Target, a GreA/GreB transcription elongation factor C-terminal domain-containing protein from Candidatus Falkowbacteria: MNLIEEKEKLIEQLSAILDSKEKEAKKNSKIAQNMANEAEGAMISRYDTFKEEGQYLAGGLKKRHEEIKSQIMVFNKIKNTSLKVNEKVELFSIVNVEFNDGTIEQYFICLVLSGEKVNGKTIISLNTPLGKLLLGKKEGDEFVLKIQNKVREGEIVEIK

Starting minibinder, 63 residues: NDPETPESPGYYGDVIDYLKKLKMSLIDLAPKTESDKELEAILKRIKRVRELLEEAEERKRRA

In silico complex, binder last:
């Protein structure tokens, strides 16, 4: 499988993950709404705050579902971007990194699903601290990732 | 007359207070849960805690 085909497969897999997440978020939003509806008529629970609690859960889980739908909209705008072998860190780059502790990590650069692991690659969204730090860098470039009181040094060993 | 016996009215009051606190913790946690599978489990636990509260209130009323 050549590199372009590998990227096409990754994009297809990310689309499938987003669709699955939307389905589950929709289901959970519906469960919470049913809890709110059931509490509205319950005689036994009218001295409790079940109705208000159910409405709170339904609102929160509806917001979560809308956030997943927003990621799908973003992904649909970018998923047909012409694929290439990249020479710098940018959208849809595959980036191999070696950290000073000897750890080797492989990233796929995207705008959604940051932190998701697919085919041995970690999805890094460009809107995250790591994504912003890596954006525009080239092979051989070094970087310093500072999280709280910890410092992690790495080098970009391959971009494709 | 052991004040910690399961059948005393004070015992049910303590159980109800504990279950209400647990329910509120789960309700606060649910929207913050990233895993959809874990979220579904939390929602099921909230339903179960509601059932336990209804039973505890009924037993308190009988005591």
């Amino acid at each position: 499988m050549n590199l372009i085909e590998e990227k096409e497969k990754l994009i297809e897999q990310l689309s499938a993950i987003l669709d699955s997440k939307e389905k589950e978020a929709k289901k959970n939003s519906k469960i919470a709404q049913n809890m709110a509806n059931e509490a509205e008529g319950a005689m036994i629970s009218r001295y409790d705050t079940f109705k208000e609690e159910g409405q709170y859960l339904a609102g929160g889980l509806k917001k979560r579902h809308e956030e997943i739908k927003s990621q799908i909209m973003v992904f649909n705008k970018i998923k047909n971007t012409s694929l290439k072998v990249n020479e710098k860190v940018e959208l849809f780059s595959i980036v191999n990194v070696e950290f000073n502790d000897g750890t080797i990590e492989q990233y796929f650069i995207c705008l959604v699903l940051s932190g998701e692991k697919v085919n041995g690659k970690t999805i890094i969204s460009l809107n995250t601290p790591l994504g912003k730090l890596l954006l525009g860098k080239k092979e051989g470039d070094e970087f310093v990732l500072k999280i709280q009181n910890k410092v992690r040094e790495g080098e970009i060993v391959e971009i494709k | 007359n052991d004040p910690e016996t399961p059948e005393s009215p004070g015992y049910y009051g303590d159980v109800i207070d504990y279950l209400k606190k647990l329910k509120m913790s789960l309700i606060d946690l649910a929207p913050k849960t990233e895993s959809d599978k874990e979220l579904e489990a939390i929602l099921k636990r909230i339903k179960r805690v509601r059932e336990l509260l209804e039973e505890a209130e009924e037993r308190k009323r009988r005591a």

The site lay along the target's helical stretches Lys21 to Ala39 and Thr49 to Arg64, plus the loop between them. The starting binder had no reliably placed pose. All structures and effects on binding here were computed, not measured.

I27F with E40R yielded a binder predicted to grip the target more firmly than the starting design. In the binder's first helix, Phe27 lay against target Phe50, Glu53, Gly54 and Leu57, plausibly because a flat ring suits the space over a glycine. In the second, Arg40 formed a salt bridge with target Glu24, hydrogen-bonded to Asn28 and leaned on Lys27 and Ile31. Either swap could have contributed, and the pair became the incumbent.

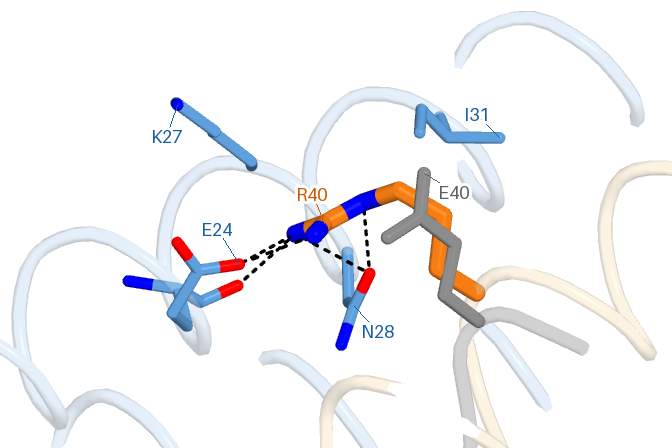
E40R beside target Glu24, Lys27, Asn28 and Ile31, with the old side chain gray, the new one orange and target residues blue. Throughout, dashed lines are the polar contacts of just the one model drawn; the text follows the consensus of the predictions, so the two can differ.

Carrying E54Q and R61E, the binder formed a modelled interaction that roughly matched the incumbent's. Binder Glu54 had rested on target Met43 and Tyr47, with a backbone hydrogen bond to the latter; Gln54 only grazed Ile44. Glu61 removed a like-charge approach to target Arg46 but found no partner. Loss and relief may have cancelled, and neither swap was kept.

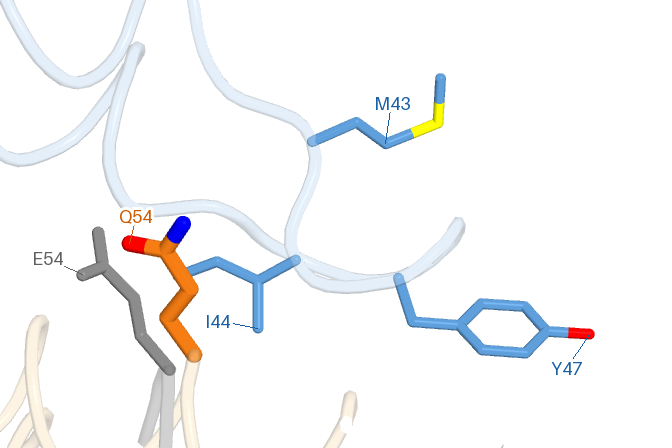
E54Q with target Met43, Ile44 and Tyr47.

The P3L and F27L variant's predicted binding underperformed the incumbent's, and its pose became uncertain. Binder Pro3 sat in a loop without lasting target contact, so the likelier cause was losing the ring that spanned target Phe50 to Leu57. Both swaps were dropped.

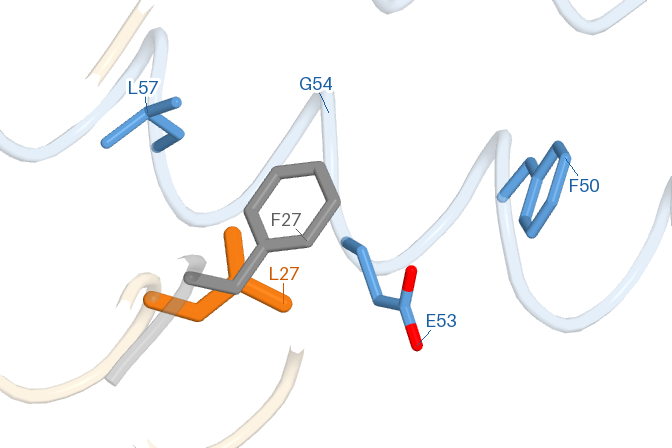
F27L with target Phe50, Glu53, Gly54 and Leu57.

K20M with E54V gave a firmer predicted grip than the incumbent's. Binder Met20 brushed target Tyr47, where lysine had made no stable contact, and Val54 traded target Met43 and Tyr47 for hydrophobic Ile44. Meanwhile binder Arg50 lost its salt bridge to target Glu38, and binder Leu53 let go of target Tyr47. The contacts did not readily explain the gain, but both swaps were carried forward.

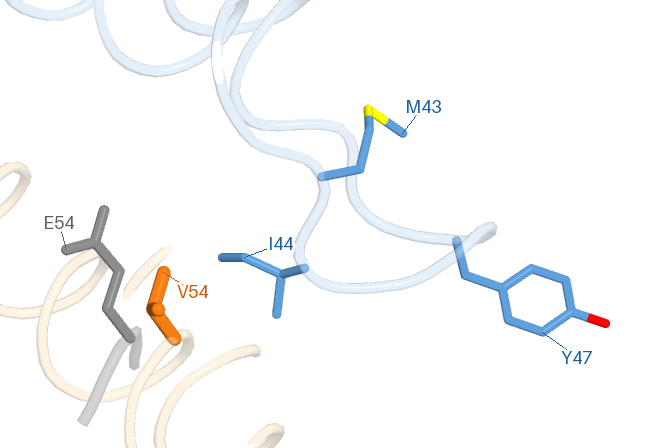
E54V with target Met43, Ile44 and Tyr47.

Carrying M24R and D36S, the binder formed a stronger computed interaction than the incumbent did. Binder Arg24, like the methionine, stayed off the target. Binder Asp36 had touched target Glu24 and made a backbone hydrogen bond with Asn28; Ser36 hydrogen-bonded to Glu24 and rested against Lys27. Replacing an acid beside an acid with a hydroxyl probably helped.

Elsewhere, binder Phe27 reached target Met35, binder Pro31 met target Leu57, and binder Glu34 paired with target Lys21. Binder Thr33, Leu39 and Arg40 lost their links to target Arg64, Leu61 and Glu24, respectively. This variant became the incumbent.

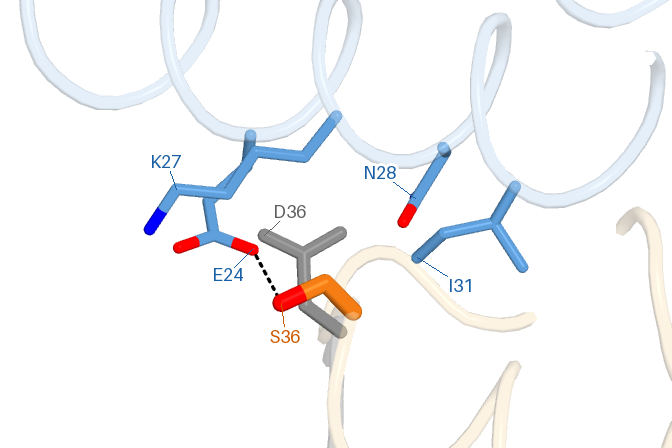
D36S with target Glu24, Lys27, Asn28 and Ile31, the old binder laid onto the new pose.

The I16L, E34D and E57A variant fell far below the incumbent in predicted binding and was discarded. Binder Leu16 kept isoleucine's contact with target Tyr47. Asp34, one carbon shorter than glutamate, lost both the salt bridge to target Lys21 and the backbone hydrogen bond to Asn28. Ala57 gave up a hydrogen bond to target Ser45 and only skimmed Ile44 and Tyr47. A restored backbone bond between binder Thr33 and target Arg64 evidently did not compensate.

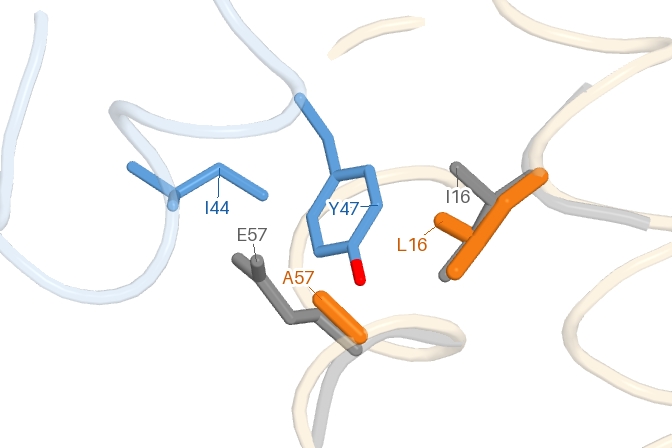
E57A and I16L with target Ile44 and Tyr47, the old binder laid onto the new pose.

M20Q with R50Q yielded a binder expected to grip about as firmly as the incumbent. Binder Gln20 left target Tyr47. Gln50 gave up arginine's salt bridge to target Asp48 and exchanged Ala39 for Met43, while staying against Phe50. Binder Ile16 and Lys23 also shed contacts, and binder Leu39 regained target Leu61. The charge at binder position 50 seemed dispensable, though neither swap was adopted.

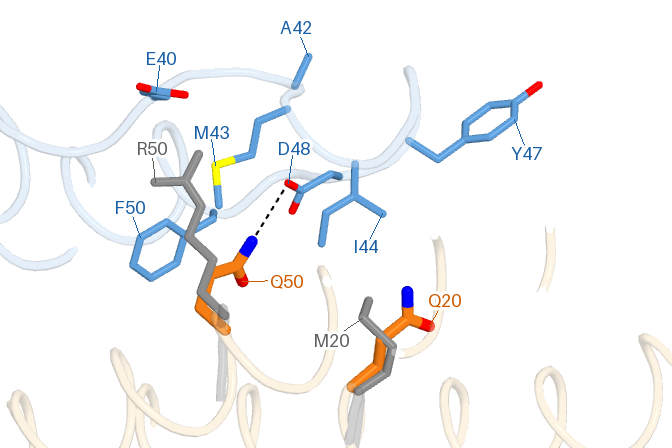
R50Q and M20Q with target Ala42, Met43, Tyr47, Asp48 and Phe50.

Carrying P31L, K32R and L43H, the binder formed a stronger modelled interaction than the incumbent did. Binder Leu31 kept proline's contact with target Leu57 and its backbone hydrogen bond to Arg64, and added Gly60. Replacing proline may also have steadied the first helix. Binder Arg32 grazed target Arg64. Binder His43 gave up target Ile31 but stayed against Met35 and hydrogen-bonded to Glu38, which leucine's side chain could not do. Binder Phe27 lost target Met35, and binder Arg50 lost target Asp48. No swap could be credited alone, and all three entered the incumbent.

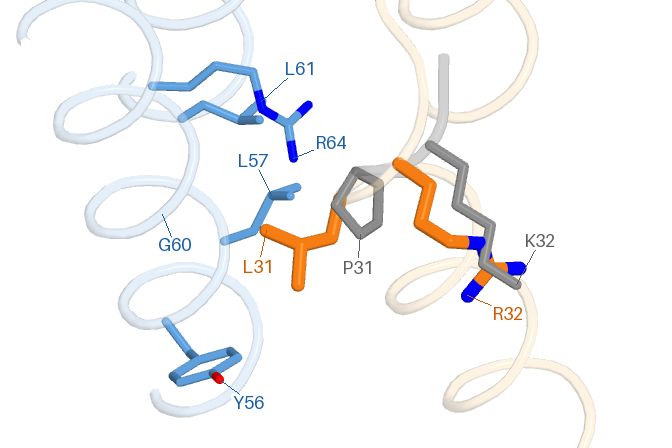
P31L and K32R with target Tyr56, Leu57, Gly60, Leu61 and Arg64.

The F27Y, L31A and S35A variant's predicted binding paralleled the incumbent's, so it was not kept. Binder Tyr27 reproduced phenylalanine's contacts, suggesting that the ring was what counted. Ala31 lost target Leu57 and Gly60 but retained the backbone bond to Arg64, so bulk there seemed optional. Ala35, like serine, lightly touched target Glu24 and Asn28, and binder Thr33 gained a backbone bond to that Asn28.

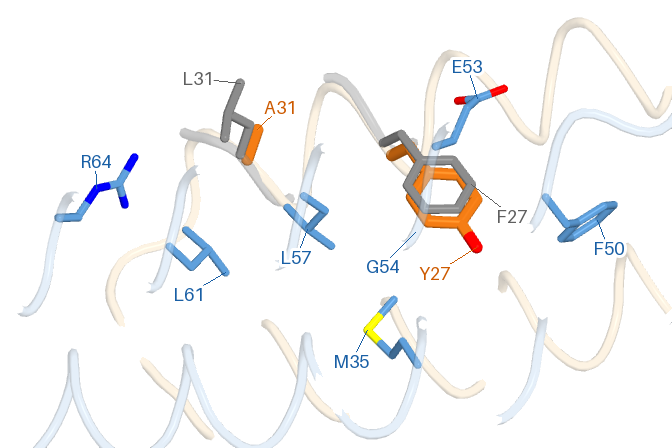
F27Y and L31A with target Phe50, Glu53, Gly54, Leu57 and Arg64.

K23H with S35Q gave a far looser predicted grip than the incumbent's, with no dependable pose, and was rejected. Binder Lys23 had hydrogen-bonded to target Thr49, lain along Phe50 and formed a salt bridge with Glu53. A shorter, mostly neutral histidine probably could not do all three. Serine at binder position 35 had contributed little contact, although the larger glutamine may have disturbed its loop.

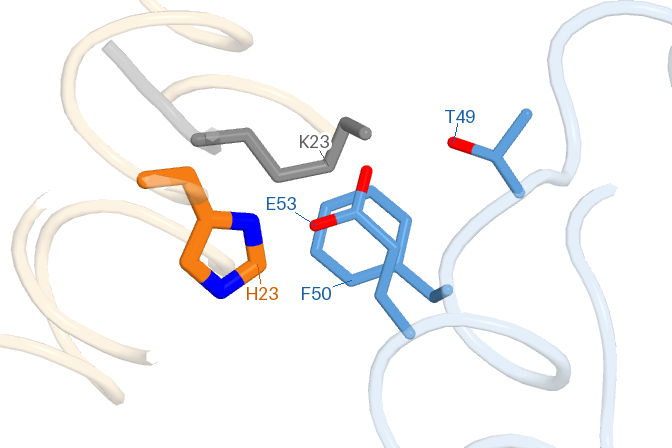
K23H with target Thr49, Phe50 and Glu53, the variant laid onto the earlier design's pose.

Carrying T33E and R50W, the binder formed a far weaker computed interaction than the incumbent did and could no longer be placed reliably. Binder Arg50 had hydrogen-bonded to the backbone of target Glu38 and touched Ala42 and Phe50. Since glutamine had been tolerated, tryptophan's rigid bulk was a likelier problem than the lost charge. Glu33, replacing a loop threonine that skirted target Asn28 and Arg64, could also have been responsible. Both were dropped.

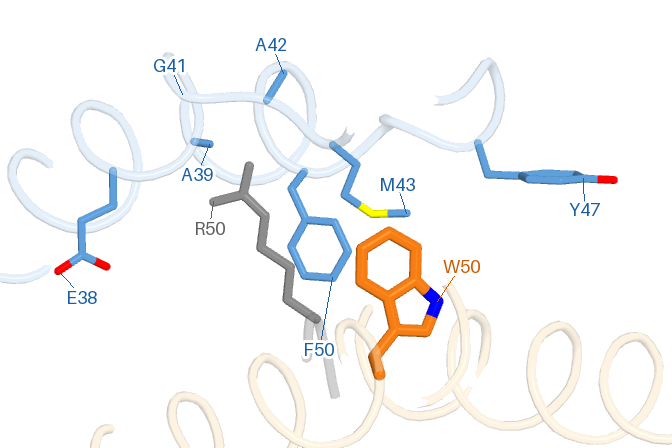
R50W with target Glu38, Ala42, Tyr47 and Phe50, the variant laid onto the earlier design's pose.

The V54T and E57N variant ran about level with the incumbent in predicted binding. Binder Val54 had grazed target Met43, and binder Glu57 had rested on target Tyr47; neither replacement held a contact. Binder Arg24 gained a salt bridge to target Glu53, perhaps offsetting those losses. The incumbent stayed.

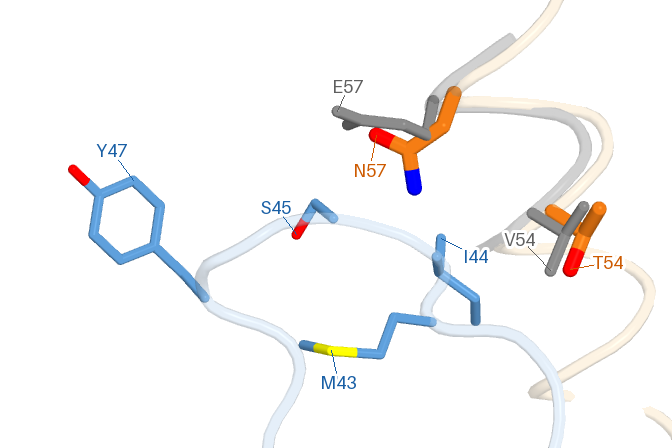
E57N and V54T with target Met43, Ile44, Ser45 and Tyr47.

L31V with R40F yielded a binder predicted to grip less firmly than the incumbent, and neither was kept. Binder Val31 retained target Leu57 and the backbone bond to Arg64 but lost Gly60, a loss that alanine had survived. Binder Phe40 only brushed target Ile31, against which arginine had lain. Valine's poor fit in helices or an exposed ring at position 40 might account for the decline.

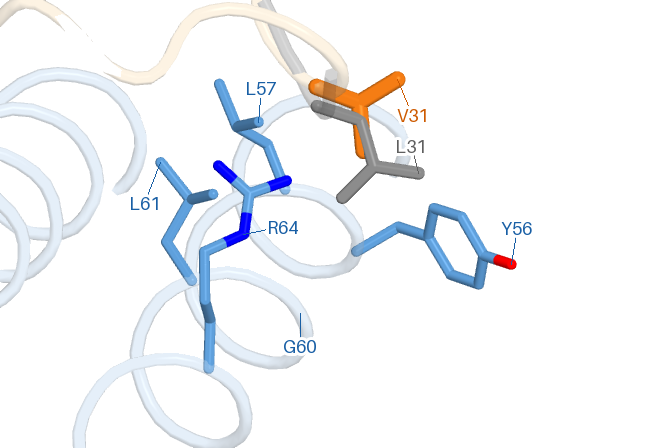
L31V with target Tyr56, Leu57, Gly60, Leu61 and Arg64.

Carrying A30Q and E57R, the binder formed a modelled interaction far weaker than the incumbent's, without a settled pose. Binder Ala30 had sat against target Leu57, where glutamine may have been too large. At binder position 57, beside target Tyr47, neutral asparagine had been tolerated, but a long, positive arginine may not have suited the loop. The effects could not be separated, and both swaps were discarded.

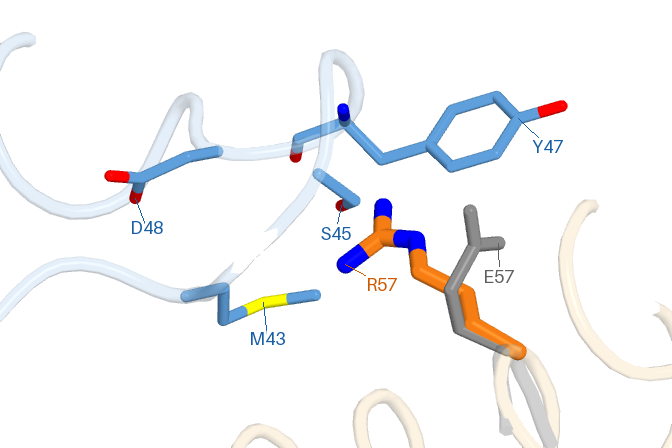
E57R with target Met43, Ser45, Tyr47 and Asp48, the variant laid onto the earlier design's pose.

The F27H and L31K variant's predicted binding greatly underperformed the incumbent's, and the binder adopted a different pose. Binder Phe27 and Leu31 had together covered the target helix from Phe50 to Gly60; neither replacement stayed in contact. Polar side chains probably suited this largely hydrophobic strip poorly. The variant was set aside.

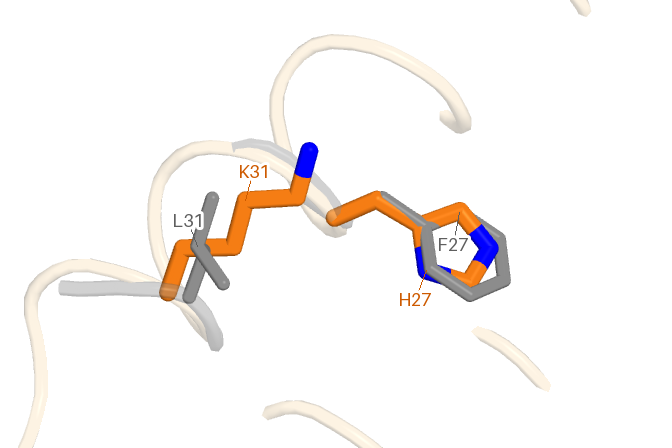
F27H and L31K, the old binder laid onto the new pose, with no target residue close enough to draw.

F27I with S36N gave a weaker predicted grip than the incumbent's and was not adopted. Binder Ile27 touched target Tyr56 instead of the ring's four partners. Asn36 stayed against target Lys27 and hydrogen-bonded to Asn28 and the Glu24 backbone. Binder Leu31, Thr33 and Leu39 gained contacts, but binder Lys23 lost target Thr49 and binder Ile46 lost target Phe50. Losing the ring seemed the likelier cause.

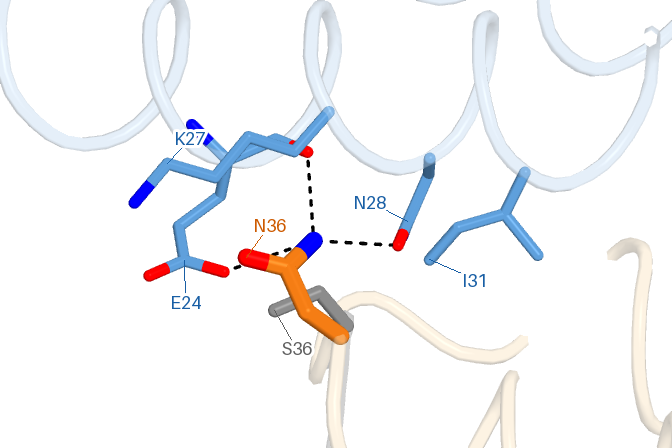
S36N with target Glu24, Lys27, Asn28 and Ile31.

Carrying Y18A and V54Q, the binder formed a computed interaction that roughly matched the incumbent's. Binder position 18 had no persistent target contact with either side chain, and Gln54 gave up only a glancing touch on target Met43. Binder Arg50 regained its salt bridge to target Asp48 without evident benefit. Neither swap was retained.

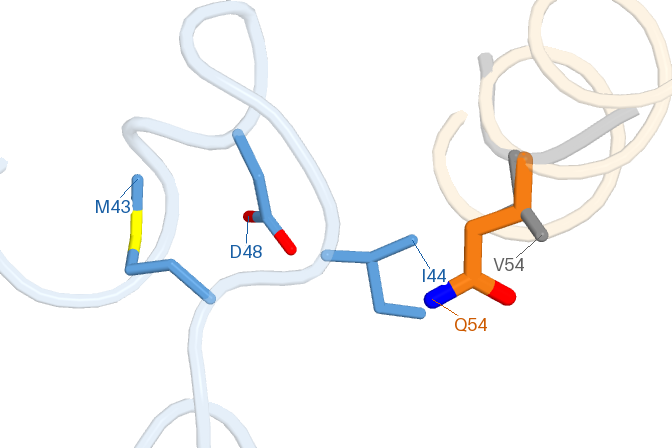
V54Q with target Met43, Ile44 and Asp48.

The S35D and R40N variant's predicted binding paralleled the incumbent's, which remained in place. Binder Asp35 brought a like charge near target Glu24 at no apparent net cost. Asn40 kept arginine's contact with target Ile31, suggesting that binder position 40 did not require a positive charge.

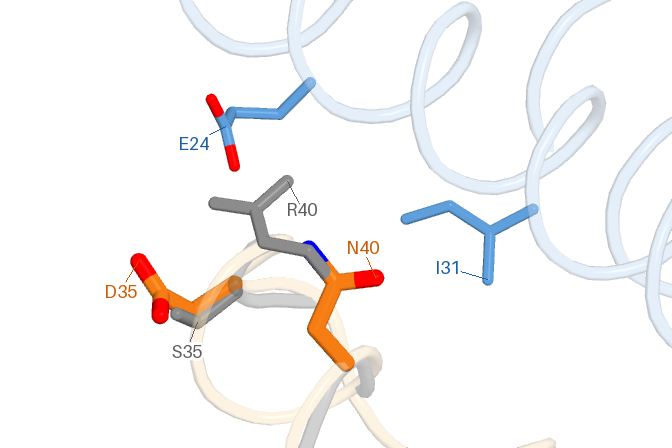
S35D and R40N with target Glu24 and Ile31.

F27R, L39I and H43E yielded a binder predicted to grip far less firmly than the incumbent, with no trustworthy pose, and all were dropped. Binder Arg27 put a charge where the ring had covered target Phe50 to Leu57. Glu43 replaced histidine's hydrogen bond to target Glu38 with likely repulsion. Ile39 altered the shape of a leucine that had rested on target Asn28 and Ile31. Any of them could have contributed.

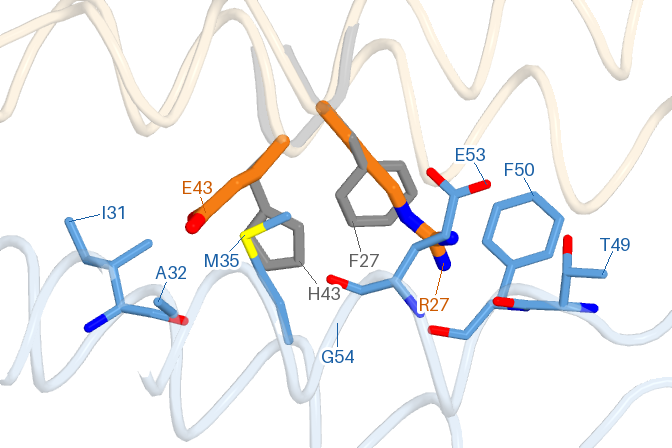
F27R and H43E with target Ile31, Met35, Phe50, Glu53 and Gly54, the variant laid onto the earlier design's pose.

The best design overall carried K20M, M24R, I27F, P31L, K32R, D36S, E40R, L43H and E54V. It had a confidently modelled interface and far better predicted binding than the start.

Final binder: NDPETPESPGYYGDVIDYLMKLKRSLFDLALRTESSKELRAIHKRIKRVRELLVEAEERKRRA

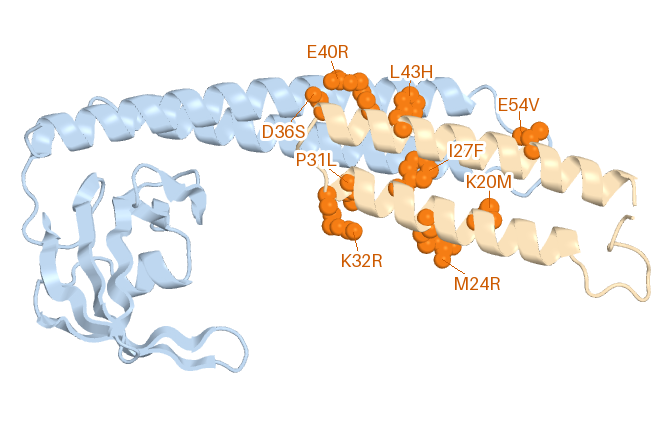
The whole final complex, with the target pale blue, the binder pale orange and side chains that differ from the start as orange spheres.

For this target, the predictions favored phenylalanine or tyrosine at binder position 27, over target Phe50, Glu53, Gly54 and Leu57. Every variant that put an aliphatic, histidine or arginine side chain in its place fared worse, though always alongside other swaps. Around it they favored Lys23 reaching target Thr49 and Glu53, a small Ala30 against target Leu57, and leucine or alanine at 31 with a backbone bond to target Arg64.

Along the target's other helix, they favored binder Glu34 paired with target Lys21, Ser36 bonded to target Glu24, Leu39 and either arginine or asparagine at 40 against target Ile31, and His43 between target Met35 and Glu38. Binder Ile46, Leu53 and a flexible arginine or glutamine at 50 lay against target Phe50. Binder positions 18, 20 and 54 appeared tolerant.

With the caveat that swaps came in groups, the predictions argued against histidine at binder position 23, bulk at 30, valine or lysine at 31, a shortened acid at 34, acids at 33, 36 or 43, large aromatic rings at 40 or 50, and alanine or arginine at 57.